Mutations in a minibinder designed against a cofilin-like protein from Haliotis

Target sequence: MASGITLDEEALDFIAKDTKGHVYKYVIFKINDKKTKICLDQIRLISDLGADCKTVEADKEEFKRLGEIVPKDNMRYIMYTYVDQTNNYQRSLIRWLGPDAKVNIRMVYASSENVIRNRLGGKLTKLMLEDEFQYPQDIFQAEDPQKKLSN

Starting binder sequence: SILEVMIKIVDNILNILRDILSEVRSMMKYIENNDHSKKGKKAYKILSKIRGILLITIYILDLIEARLMKKNREVRAIEREGGTMEEIIKVILQ

Co-folded model of the target and the binder:
Amino acid sequence: MASGITLDEEALDFIAKDTKGHVYKYVIFKINDKKTKICLDQIRLISDLGADCKTVEADKEEFKRLGEIVPKDNMRYIMYTYVDQTNNYQRSLIRWLGPDAKVNIRMVYASSENVIRNRLGGKLTKLMLEDEFQYPQDIFQAEDPQKKLSN
Amino acid sequence: SILEVMIKIVDNILNILRDILSEVRSMMKYIENNDHSKKGKKAYKILSKIRGILLITIYILDLIEARLMKKNREVRAIEREGGTMEEIIKVILQ
């Protein structure tokens, strides 16, 4: 009750490994039933994707696959590596809100986001998805000021 | 854009409040483990009330941030489709 929510050691290890080379297509984190830790739920390695996986079309298929496993009655934090409009990997933090998630769960995830976000560091596209796990075309394919400058 | 500025402001406030919550929890844990005096118990109760207020405030601001982010996505969709400033203003003011 007095203790805040911390990252589990296993979850910390996965975050650290991804900062240098885009190892994971996604890492799903959940808050445990005791509401004491953010724990690892599931991962998907980029190396397990087939050839030619660094395209927007392949990315949309992986996003659809991820949407099939998110819970309707709970929330998740998801570190997702998306492919932008120039076929470059970018990191995102998705907060998934299932349509049947209760208020007490929503409050815990709202108050705990900094635990994950502070550890991810760097450039991070933040978004919230609720009710439907729809591919966020407007965010993942948005024009990047850096793209305009890069020629 | 105005929405992106508002989102950044709300997000910064949320981060500050989450940091304060973390400190309150640390103080409560210290008292629980190390100070069982009458003064310690009173301090714990006060901190518990502060923690409750912070949790509710964070939840409300998080809902506001979510709504602002949704509006921002709607505005970007209108801009992408070649929509008018009037259409954009209507989304912002709703």

All structures and binding outcomes below are predictions drawn from modelled interfaces, not measurements.

Step 1. I58H: predicted binding deteriorated sharply versus the baseline (the best design so far, here the starting binder). I58, in binder helix 2, had rested against A110 and S111 on a target helix. With histidine there, the complex could not be modelled reliably. A polar ring probably suited this close fit against small residues less well than an aliphatic side chain. The baseline was kept.

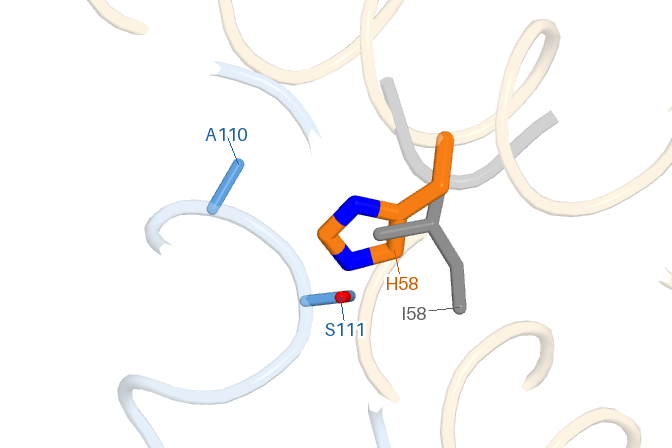
Close-up of I58H near target A110 and S111, with the old side chain in gray, the new one in orange and target residues in blue. The close-ups each come from a single predicted structure, whose polar contacts are dashed; the description keeps to bonds found in a majority of the models.

Step 2. L21Y + I58K — predicted call: much worse. L21, in binder helix 1, had only grazed target S111, beside the contact made by I58. Again no dependable binding arrangement emerged. Burying a lysine charge against target A110 would be costly, in keeping with step 1, but the bulkier tyrosine could also have interfered. Neither mutation was kept.

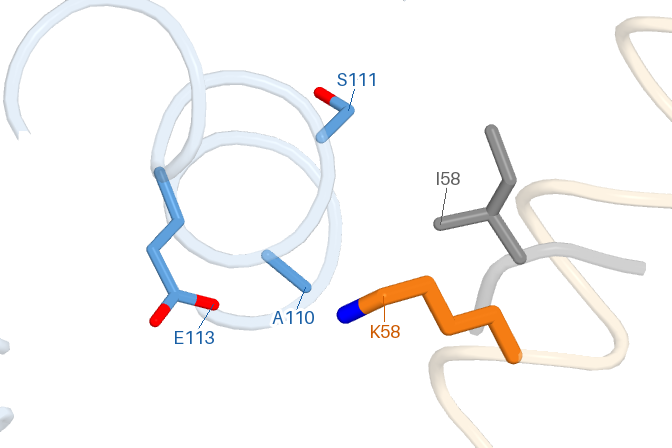
Close-up of I58K with target A110, S111 and E113.

Step 3. Under A66L, predicted affinity for the target went up. Both alanine and leucine at this helix 2 position contacted M128 on a target strand, but the longer leucine probably covered the methionine more fully. Nearby, binder K70 gained a salt bridge to target E130, while binder M69 lost contact with target L127. Binder D11 and R18 also no longer lay close to the like charges of target E113 and K126, respectively. A66L entered the baseline.

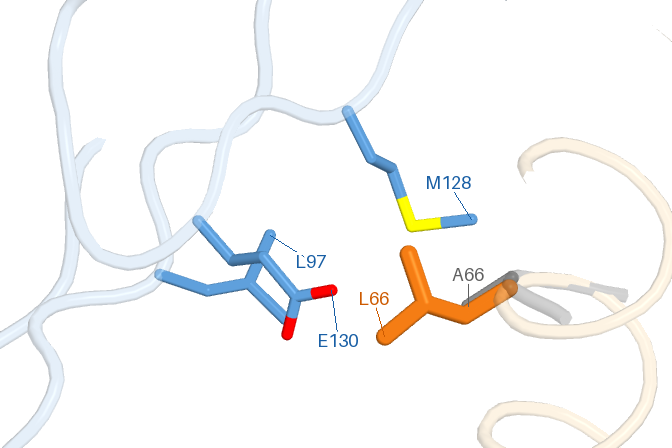
Close-up of A66L with target L97, M128 and E130.

Step 4. L66H + R73K: modelled binding fell far below the baseline. H66 stayed against target M128 and hydrogen-bonded to E130. Further along binder helix 2, R73 had formed a salt bridge with target D138 and lain against I139, whereas the shorter lysine only brushed D138. The binder shifted, and although it made new polar contacts, its D11 lost the salt bridge to target R117. These new contacts apparently did not make up for a more polar residue at 66, a shorter reach at 73, or both. The pair was discarded.

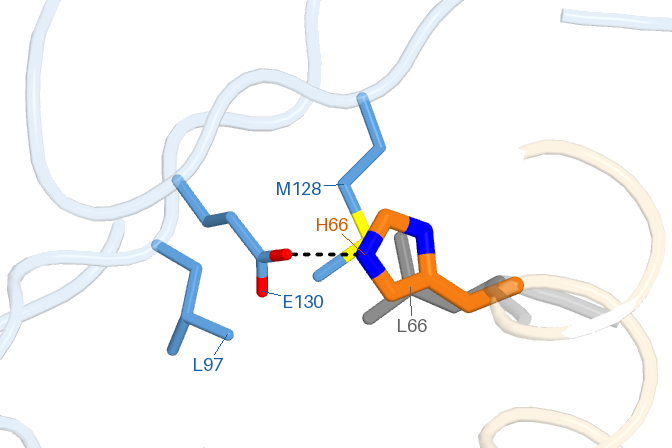
Close-up of L66H with target L97, M128 and E130.

Step 5. E4L + L21A — predicted call: worse. Position 4, in binder helix 1, made no lasting contact with the target as either residue. Alanine at 21 gave up the light touch on target S111, while binder N15 gained a hydrogen bond to target R117. These small changes did not clearly explain the decline, and the baseline stood.

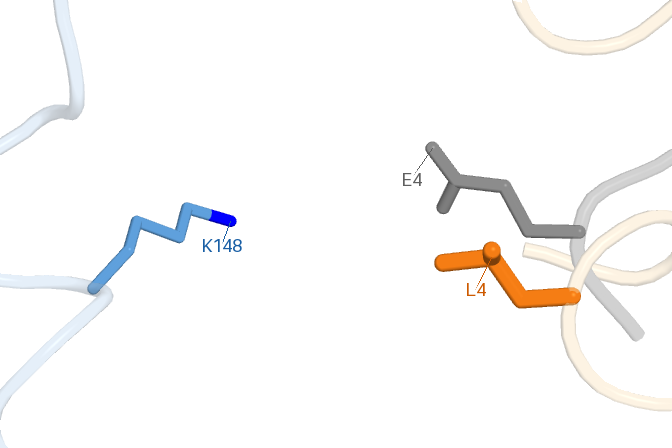
Close-up of E4L with target K148.

Step 6. Under Y44L, predicted affinity held steady. Y44, in binder helix 2, had only skimmed target A2 in the baseline, and leucine made no persistent contact. The ring therefore seemed to contribute little at this edge of the interface. The mutation was not carried forward.

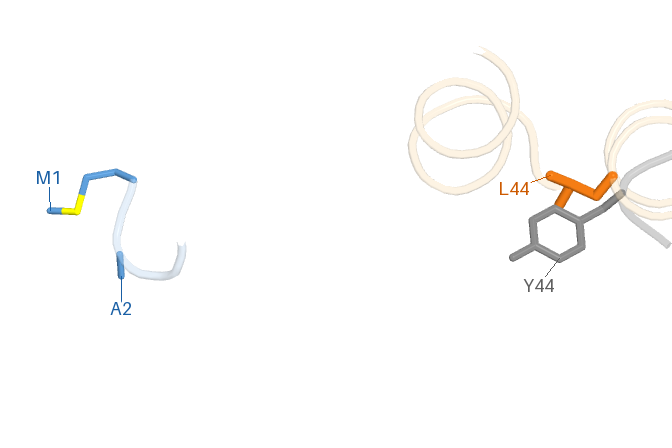
Close-up of Y44L with target M1 and A2.

Step 7. E65R: predicted binding deteriorated greatly versus the baseline. E65, in binder helix 2, had formed a salt bridge with K126 on a target strand, and the variant could not be placed on the target with confidence. Reversing the charge presumably turned that attraction into repulsion. E65 was retained.

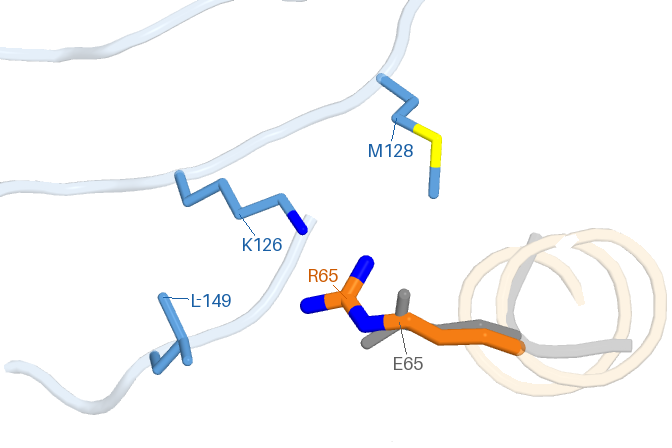
Close-up of E65R, with the variant laid onto the earlier design's pose, showing target K126, M128 and L149.

Step 8. R25S + R51Q — predicted call: better. Both arginines had faced the target's N-terminal loop, with R25 (helix 1) against G4 and R51 (helix 2) hydrogen-bonded to the M1 backbone. Their replacements made only light contact, S25 with target S3 and G4, and Q51 with target M1 and S3. Elsewhere, binder L66 now reached target L97 as well as M128. Smaller, neutral side chains may have accommodated the loop more easily and let the binder settle, although their separate effects were not resolved. Both joined the baseline.

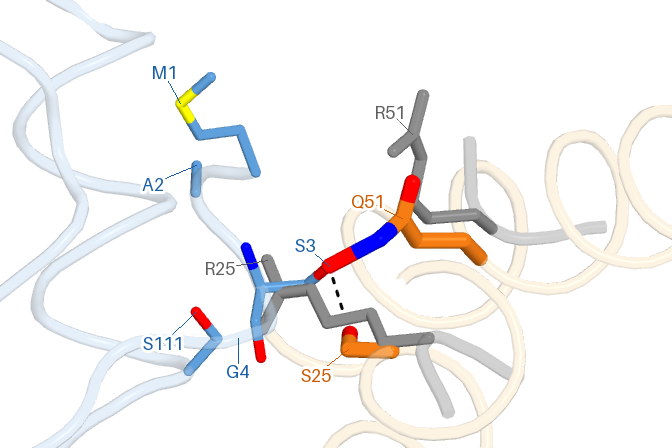
Close-up of R25S + R51Q with target M1, A2, S3, G4 and S111.

Step 9. Under D62G + L66V, expected affinity dropped steeply. D62, in binder helix 2, had formed a salt bridge with target R95 and lain against A110; glycine did neither. Valine at 66 still met target M128 but no longer reached L97, and the binder moved on the target. The lost charge pair, the reduced hydrophobic contact and glycine's tendency to weaken helices could each have contributed. The baseline was unchanged.

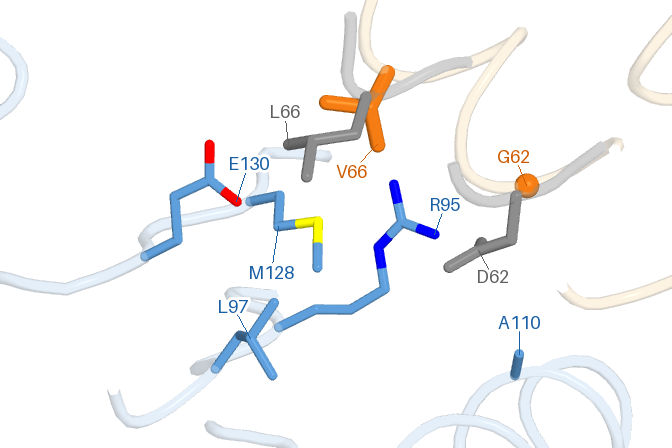
Close-up of D62G + L66V with target R95, L97, A110, M128 and E130.

Step 10. R18Y + R76Y: computed binding was far weaker than for the baseline. R18, in binder helix 1, had hydrogen-bonded to the backbone of target A110 and lain along S111 and N114, despite the nearby positive charges of R95 and R117. Tyrosine kept those contacts without the repulsion. However, the binder shifted, its I58 and L66 left target A110 and L97, and its D62 came close to the like charge of target E113. Position 76, in helix 2, had no stable target contact before or after, which pointed tentatively to the rigid ring at 18. Neither mutation was adopted.

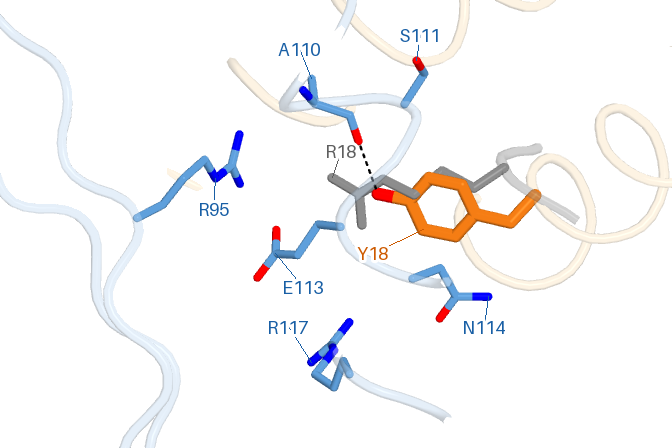
Close-up of R18Y with target R95, A110, S111, E113, N114 and R117.

Step 11. R18Y + S25Q — predicted call: much worse. Q25 lay against target G4, and Y18 made the same contacts as in step 10. Once more the binder shifted, parting its I58 from target A110 and bringing its D62 near target E113. Binder D11 also lost its salt bridge to target R117, and binder L21 its contact with target S3. The recurring pattern implicated R18Y, although it was never tested alone. The baseline remained.

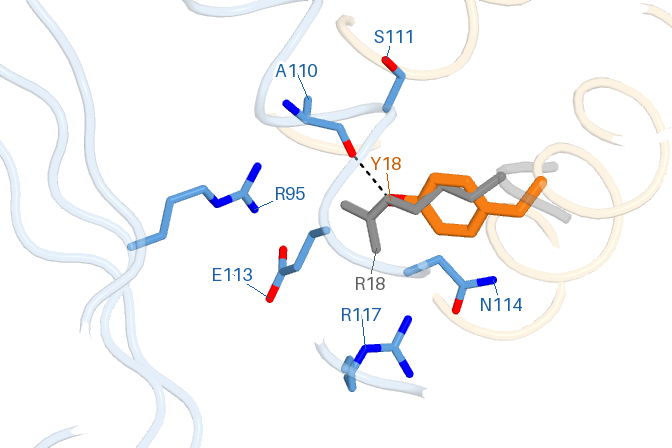
Close-up of R18Y with target R95, A110, S111, E113, N114 and R117.

Step 12. Under N15Q + L55M, predicted affinity rose. In binder helix 1, Q15 preserved the backbone hydrogen bond with target N114 and also lay against R117. In helix 2, L55 had only grazed target M107 and S111, whereas methionine rested against S3. Binder R18 gained a salt bridge to target E113, and binder L21 met target S111 more closely as I58 left it. Longer, flexible side chains and the added charge pair plausibly improved the fit, but neither mutation could be credited alone. Both were carried forward.

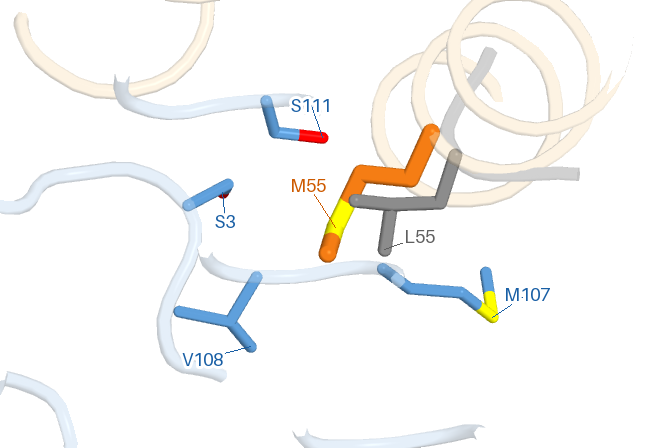
Close-up of L55M with target S3, M107, V108 and S111.

Step 13. R73F: predicted binding deteriorated versus the baseline. Phenylalanine kept the contact with target I139 but could not form the salt bridge to D138. Binder R80 paired with D138 instead, and binder M55 reached target M1, evidently without compensating. Hydrophobic contact alone seemed insufficient at position 73, and arginine was retained.

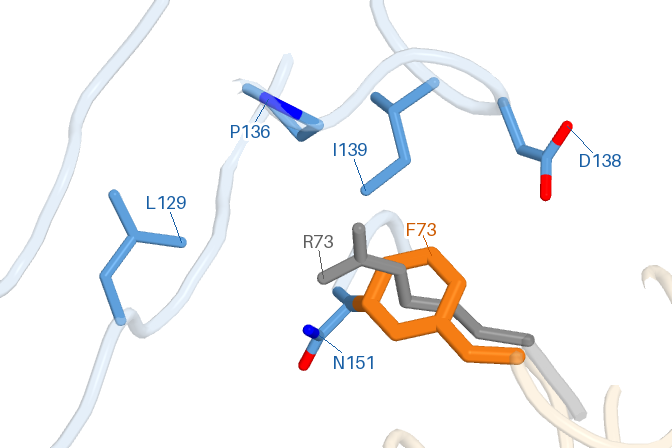
Close-up of R73F with target L129, P136, D138, I139 and N151.

Step 14. I92L — predicted call: no real difference. This position, in binder helix 3, made no sustained target contact as either residue, so a conservative swap had little to disturb. Binder S25 lost a hydrogen bond to the backbone of target S3, with no evident cost. The baseline was kept.

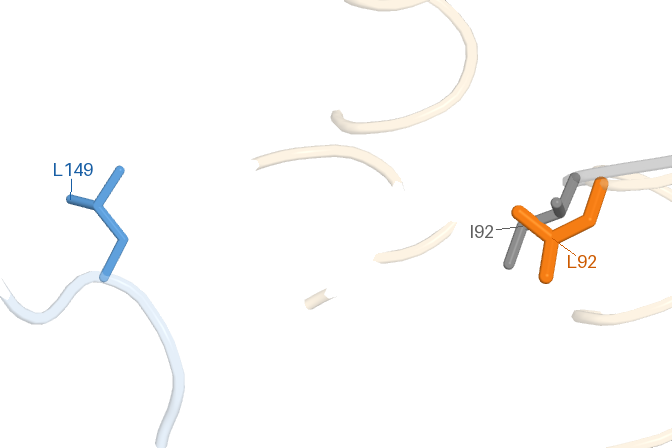
Close-up of I92L with target L149.

Step 15. Under R18K + R73I, modelled affinity went down sharply. K18 kept the salt bridge to target E113 and the contact with N114, but not the S111 contact or the hydrogen bond to the A110 backbone. I73 only brushed target D138, which again paired with binder R80. Binder D11 and Q15 also lost their hold on target R117. Arginine's reach and broad hydrogen-bonding group probably mattered at one or both sites, and the pair was discarded.

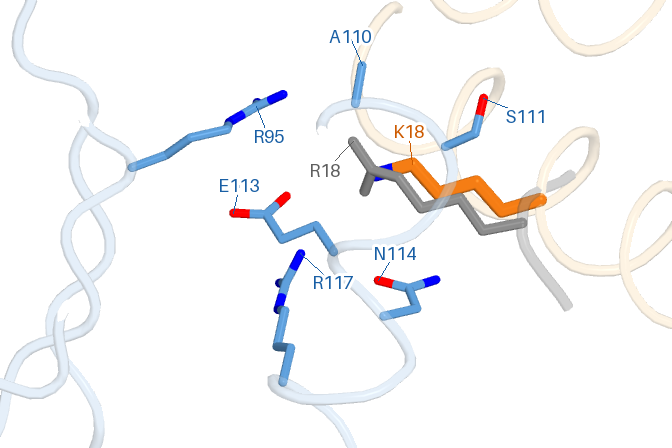
Close-up of R18K with target R95, A110, S111, E113, N114 and R117.

The best design was that of step 12, carrying N15Q + R25S + R51Q + L55M + A66L. It was predicted to bind far better than the starting binder, with a confidently modelled interface.

Final binder sequence: SILEVMIKIVDNILQILRDILSEVSSMMKYIENNDHSKKGKKAYKILSKIQGILMITIYILDLIELRLMKKNREVRAIEREGGTMEEIIKVILQ

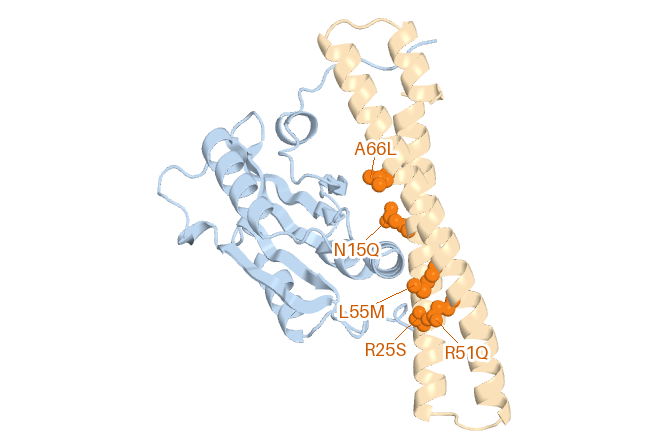
The whole final complex, with the target in pale blue, the binder in pale orange and side chains that differ from the start as orange spheres.

For this target, the predictions favored a binder with hydrophobic contacts flanked by matched charges. On binder helix 2, that meant an aliphatic I58 against target A110 and a leucine at 66 long enough to reach target L97 and M128. Binder Y59 covered target V103, R106 and M107 but was never varied. Around these, the acidic D62 and E65 met target R95 and K126, and the basic K70 and R73 met target E130 and D138. On binder helix 1, the models favored arginine at 18, engaging target E113 and the A110 backbone, with D11 paired to target R117 and K126 and glutamine at 15 beside target N114 and R117. Facing the target's N-terminal loop, they preferred neutral S25, Q51 and M55, each adopted as part of a pair.

The predictions argued most directly against histidine at 58, a positive charge at 65 and phenylalanine at 73. Evidence from paired mutations also disfavored lysine at 58, glycine at 62, histidine or valine at 66, tyrosine or lysine at 18, and lysine or isoleucine at 73. Leucine at the peripheral positions 44 and 92 offered no predicted gain.